# A nanobody interface with an archaeal DUF115 protein

The target was a DUF115 domain-containing protein from Archaea.

Target sequence: MIFNKTKFGKIWIDQNKYKHDIYLYPDGTIEKRDKSHSPRIGGHRSLSEWEINKILEQNPEIVIIGMGQSGVLPFTEKVEEILDKLDNRDDIEVIKGNTPDILDKTNNALTSGKKVAGIFHTTC

Starting nanobody: EVQLVESGGGLVQPGGSLTLSCAASGFTFSSRRMAWYRQAPGKKRELVAFIRRRGRTLYMDSVKGRFTISRDNAKNSVYLQMNSLRAEDTAVYYCAAARQLFDVDSWGQGTLVTVSS

This is the structural model for those sequences.
């Protein structure tokens, strides 16, 4: 699996073009992001606690958070607290950054032999 | 000015051991993740071992069980103990300071390790 490129509202993975935000699961499954649990912060749909819990269900060792083309993906206070707790754990690595900048790191993680999950915001 | 200075490289026989050291300066060492990378001739630079601020370690499968990364925050130093060395471990080894896993912001000059009979 190779994350090739991203443009506003789009991400290319292997031979597939996705015109929306996606989840990546440790089994290699790609799923369309569900924003229905995400409150708006400053006019943007936030990363929700429901979404974090969803991507953690398969016990990943590496979690990738693509923050959008310009890094505008907001976090709720609950999600900030969850991410701070994950940073203190010994069994998980969290890698976050602007989605164009995160692709190479995602590809490195996918070849590491570790279980990888992620969320990739593709717009702002 | 951030500086990372590696030492301890050299020629060693297969099955031998070697300890690499990295002296760090110009930043708050205890607040940074540290790593060793290596680059064999004609290959991309690759992660070998990674150590978090609180000492949690991660190893690539090719070195797991043979190499040990450690840090001494009082001495601003990171170490790589390499045991059971193989010819395939021949490379230039780089000390690195990182923001995140796979996200290096500072490199040392490198130290050559040659494993040869």

All structures and binding outcomes described here were computed, not measured.

## CDR2, CDR3 and the target's strand

Round 1 applied Y59W/Q100F to the starting nanobody, the initial template (residues are numbered sequentially). Binder Tyr59 in CDR2 grazed target Lys114, while Gln100 in CDR3 lay against target Ile95 and hydrogen-bonded to the backbone of Lys96. The variant was expected to be a weaker binder and was set aside. It could not be placed reliably on the target. Phenylalanine lacks glutamine's hydrogen-bonding amide, a plausible cost, but either change could have been responsible.

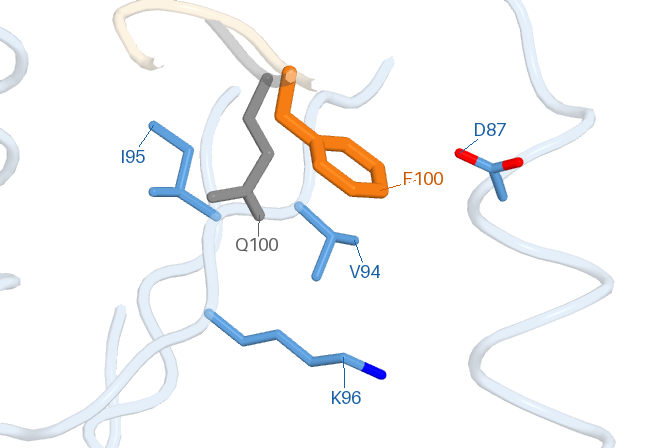
Q100F overlaid on the template's pose, with the old side chain gray, the new one orange, and target Asp87, Val94, Ile95 and Lys96 blue. Only one of the repeated predictions is pictured each time, with dashes for its possible hydrogen bonds; the description keeps to bonds found in a majority of the models.

Round 2 combined the same Gln100 change with another in CDR2, as R52Y/Q100F. Binder Arg52 formed salt bridges with target Asp87 and Glu93 and hydrogen bonds to the backbone of Asp87, Arg89 and Ile92. A much weaker binder was predicted, with no dependable pose. A rigid, neutral tyrosine may have fitted poorly among these acidic and backbone groups.

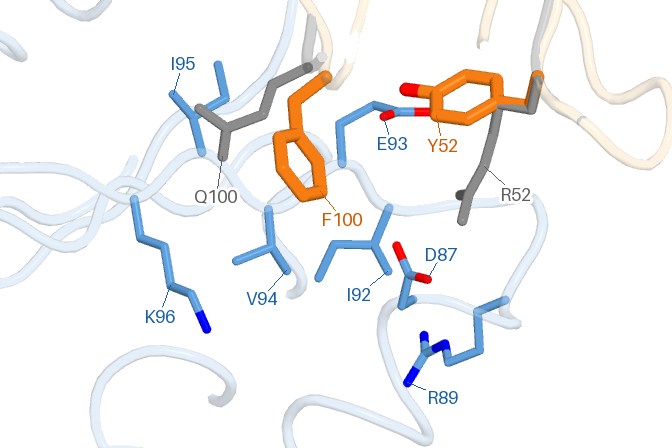
R52Y/Q100F overlaid on the template's pose, near target Asp87, Glu93, Ile95 and Lys96.

Round 3 tried R56S/A98Q. Binder Arg56 in CDR2 rested on target Asp90, a loop residue, and hydrogen-bonded to its backbone; Ala98 in CDR3 had no lasting target contact. Binding was expected to be about equally strong, so the template stayed. Ser56 kept both interactions, suggesting that neither required a long, charged side chain. Binder Arg52 traded its backbone partners for target Asp90, and binder Arg53 gained a hydrogen bond to the Asp87 backbone.

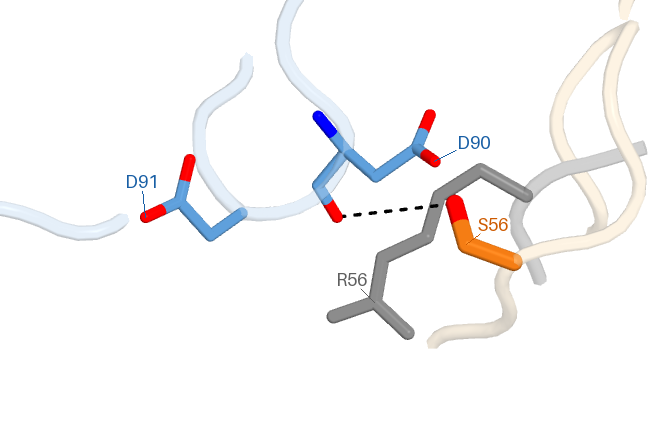
R56S beside target Asp90 and Asp91.

## Around the target's Glu93, Ile95 and nearby helix

Round 4 introduced F50V/L101F. Binder Phe50 in CDR2 leaned on target Glu93, and Leu101 in CDR3 nestled among target Ile62, Glu93 and Ile95. This pair was expected to make a far weaker binder. No reliable pose emerged. Valine may have left a gap, or phenylalanine may have crowded a surface that suited leucine: hydrophobic side chains differ greatly in shape.

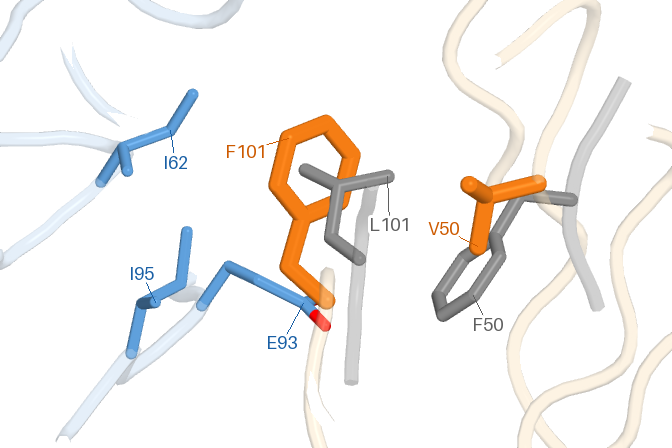
F50V/L101F with target Ile62, Glu93 and Ile95.

In round 5, R52T/D103W replaced the arginine that bridged target Asp87 and Glu93, along with CDR3's Asp103, which lay against Lys105 on a target helix. The prediction was for a weaker binder, and its contacts were uncertain. Threonine may have been too short to reach the acids, while tryptophan removed a negative charge beside the lysine.

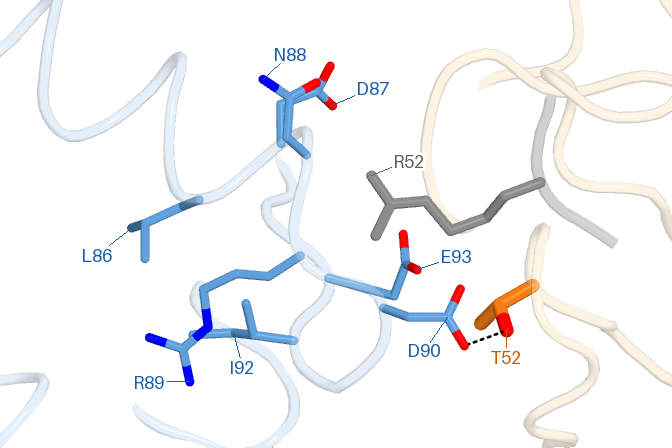
R52T near target Asp87, Arg89, Asp90, Ile92 and Glu93.

Round 6 made the neighbouring CDR3 changes F102M/D103N. Binder Phe102 covered target Asn108 and Ala109, on the helix where Asp103 met Lys105. The result was expected to be a much weaker binder and had no trustworthy pose. Although both changes looked mild, they removed a flat ring and a charge, either of which may have anchored the loop to the helix.

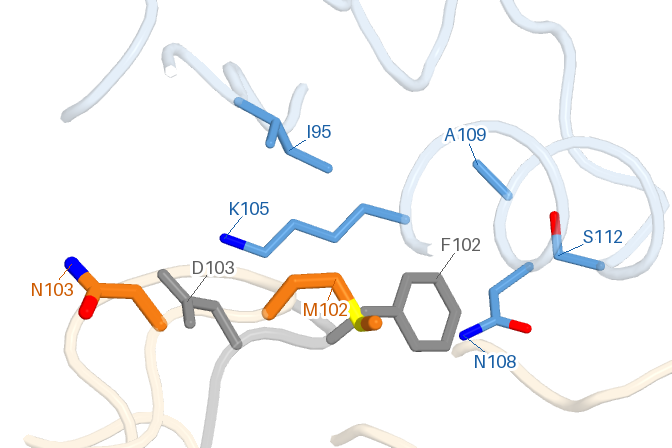
F102M/D103N with target Ile95, Lys105, Asn108, Ala109 and Ser112.

Round 7 tested R52N alone, again replacing the arginine that engaged target Asp87, Glu93 and the nearby backbone. Predicted binding was essentially unchanged, and the template kept arginine. Asn52 hydrogen-bonded to target Glu93, binder Arg54 gained a bond to the backbone of target Asn88, and binder Arg56 settled against target Asp91. The charge at position 52 therefore seemed dispensable when an amide and its neighbours could compensate.

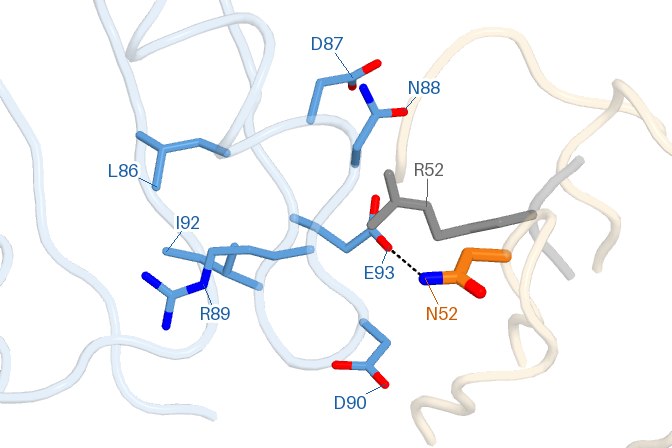
R52N among target Asp87, Asn88, Asp90 and Glu93.

Round 8, L101H, altered only the binder leucine seated against target Ile62, Glu93 and Ile95. A far weaker binder was expected, and no convincing pose was found. Histidine's polar ring probably matched the isoleucines poorly. As in round 4, a flat ring may also have been a poor substitute for a branched aliphatic chain.

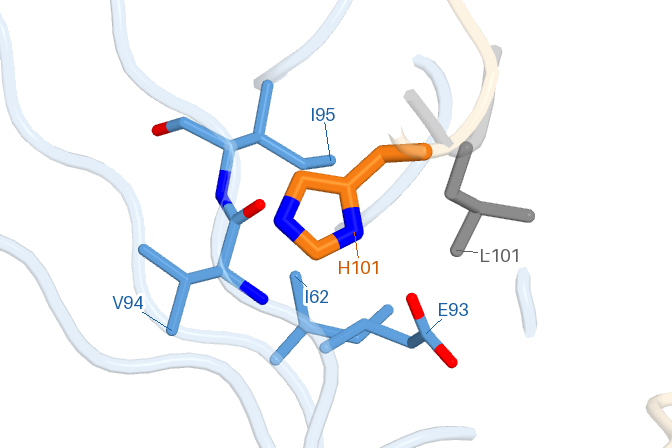
L101H overlaid on the template's pose, with target Ile62, Glu93, Val94 and Ile95.

## CDR1 and CDR2 along the target's loops

Round 9 brought L58Y to CDR2, where binder Leu58 rested against target Lys114. The variant was expected to bind more weakly. Its placement was uncertain, but the larger, more polar tyrosine may have sat less comfortably along the lysine's hydrocarbon stem.

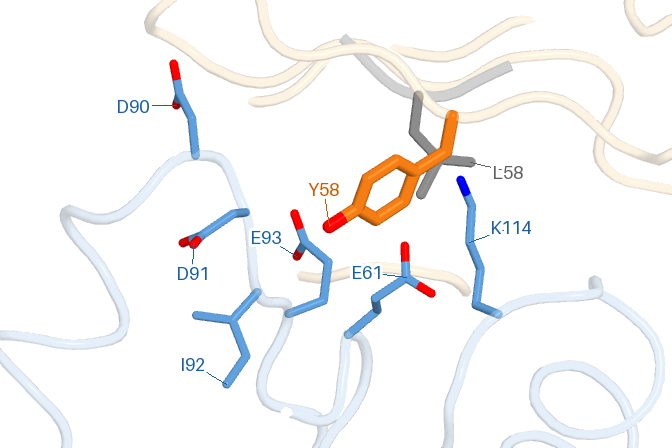
L58Y near target Glu61, Asp91, Glu93 and Lys114.

In round 10, R52G removed the side chain that reached target Asp87 and Glu93. The expectation was a weaker binder, with no well-defined pose. Set beside round 7, this suggested that position 52 needed a side chain able to reach and hydrogen-bond to Glu93, although glycine could also have loosened the loop.

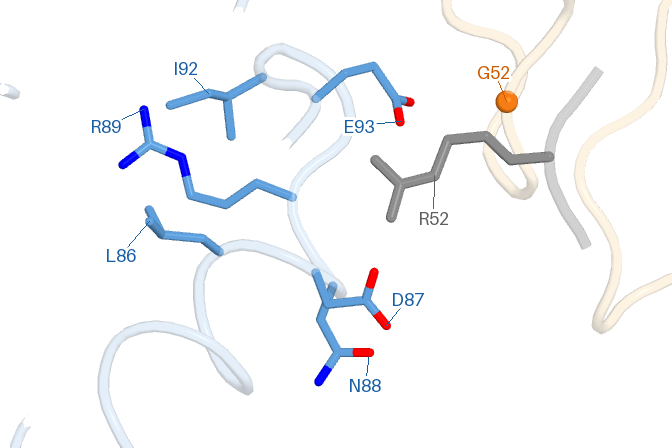
R52G with target Asp87, Arg89, Ile92 and Glu93.

Round 11 paired R33K/R56G. Binder Arg33 in CDR1 formed a salt bridge with target Asp87, and Arg56 contacted target Asp90 and its backbone. This design was expected to be a stronger binder and became the template. Lys33 bridged both Asp87 and Glu93 and pressed against the latter, while Gly56 only brushed Asp90.

Nearby, binder Arg52 moved onto target Asp90, bonding to its backbone instead of those of Asp87 and Arg89. Binder Arg53 gained a bond to the Asp87 backbone, and binder Arg54 lost its bond to target Asn88. Lysine's fit between the acids may have helped, as may the room left by glycine; their effects were not separated.

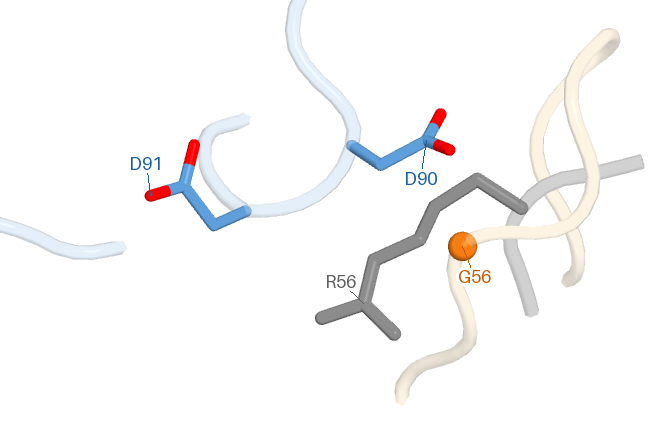
R56G next to target Asp90 and Asp91.

Round 12 revisited both positions with K33T/G56L, replacing the lysine between target Asp87 and Glu93 and the glycine beside Asp90. Against the new template, a much weaker binder was predicted. The contacts could not be modelled reliably. Threonine could not have kept the salt bridges, and leucine may have put unwelcome hydrophobic bulk against an acidic loop.

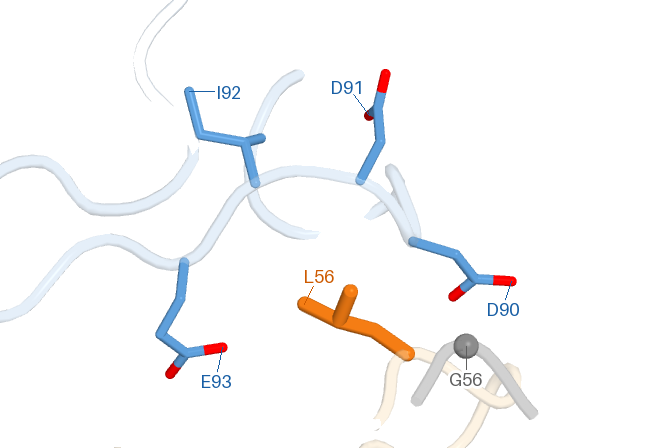
G56L with target Asp90, Asp91, Ile92 and Glu93.

## The flanks of CDR1 and CDR3

Round 13 tried R32Y/V104P. Neither binder Arg32 in CDR1 nor Val104 in CDR3 touched the target consistently. The pair was expected to yield a stronger binder, and both changes entered the template. The new residues also lacked steady contacts, and the only gain was binder Arg52 lying against target Glu93, which hardly explained the result. Proline might have stiffened CDR3, or tyrosine might have eased the crowding of positive charges.

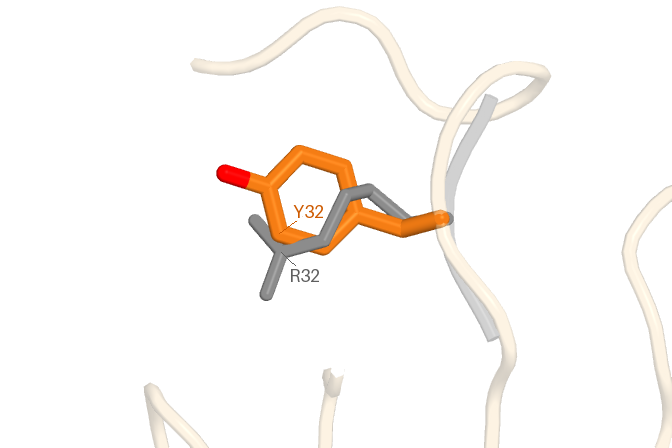
R32Y, with no target residue near enough to draw.

Round 14 applied L58Y/Q100V. Binder Leu58 lay on target Lys114, while Gln100 touched target Ile95 and bonded to the Lys96 backbone. The variant was expected to be a far weaker binder and lacked a credible pose. L58Y had already been unfavorable alone, and valine, with no amide to offer the target's strand, may have added to the cost.

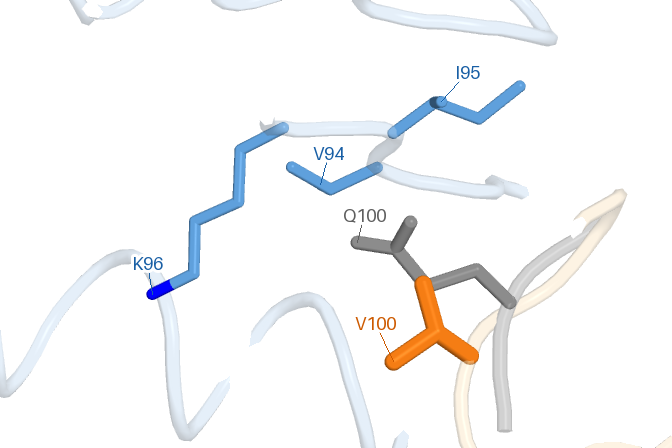
Q100V overlaid on the template's pose, beside target Val94, Ile95 and Lys96.

Round 15 made the single change A98E in CDR3, where the alanine had no persistent target contact. A stronger binder was expected, and the change was kept. Glu98 had no such contact either, leaving the gain unexplained by the interface. Since glutamine had brought no evident benefit in round 3, the negative charge may have mattered, perhaps by steadying the binder's basic loops. That earlier round, however, involved another template and a second change.

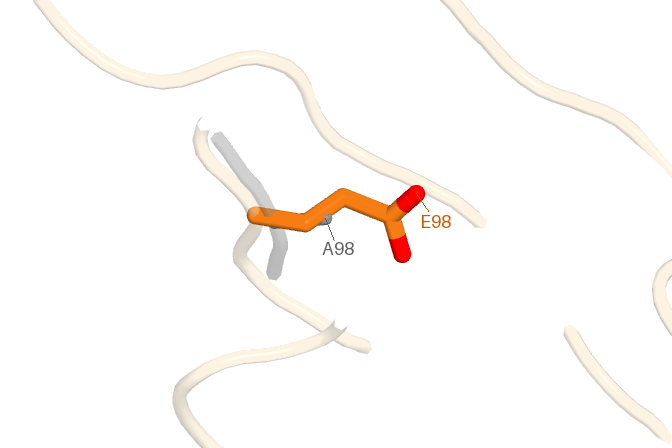
A98E, with no target residue within drawing distance.

## The whole interface

The best design carried R32Y/R33K/R56G/A98E/V104P. It was expected to be a far stronger binder than the starting nanobody, although its interface was modelled with only moderate confidence.

Final sequence: EVQLVESGGGLVQPGGSLTLSCAASGFTFSSYKMAWYRQAPGKKRELVAFIRRRGGTLYMDSVKGRFTISRDNAKNSVYLQMNSLRAEDTAVYYCAAERQLFDPDSWGQGTLVTVSS

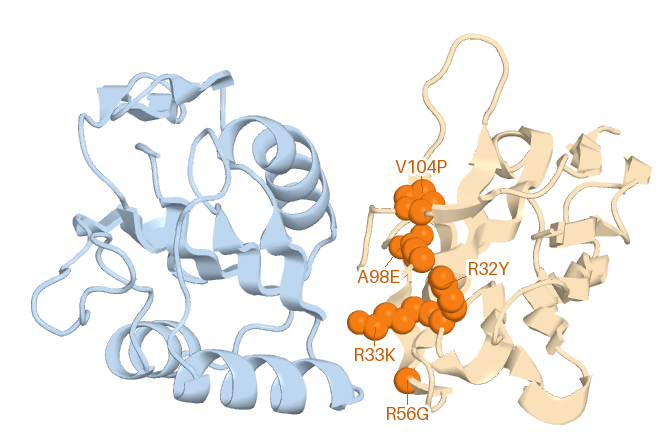
The final complex, with the target pale blue, the binder pale orange and the changed side chains as orange spheres.

The predictions favored positive charges and hydrogen-bond donors facing target Asp87, Asp90 and Glu93, supplied by binder Lys33, Arg52 and Arg53. Asparagine was tolerated at position 52, and a small residue sufficed at 56. Close packing came from binder Phe50 on target Glu93, Leu58 on Lys114, and especially Leu101 on Ile62 and Ile95. Elsewhere in CDR3, the favored design kept polar Gln100 at the target's strand, aromatic Phe102 against the helix, and acidic Asp103, which now formed a salt bridge with target Lys105. Outside the contact surface, Glu98 and the Tyr32/Pro104 pair were preferred.

The predictions argued most directly against glycine at binder position 52, tyrosine at 58 and histidine at 101. Paired changes also warned, less conclusively, against losing the charge at 33 or 103, shrinking Phe50, replacing Phe102, or introducing tyrosine or threonine at 52, leucine at 56, a hydrophobic residue at 100 or phenylalanine at 101.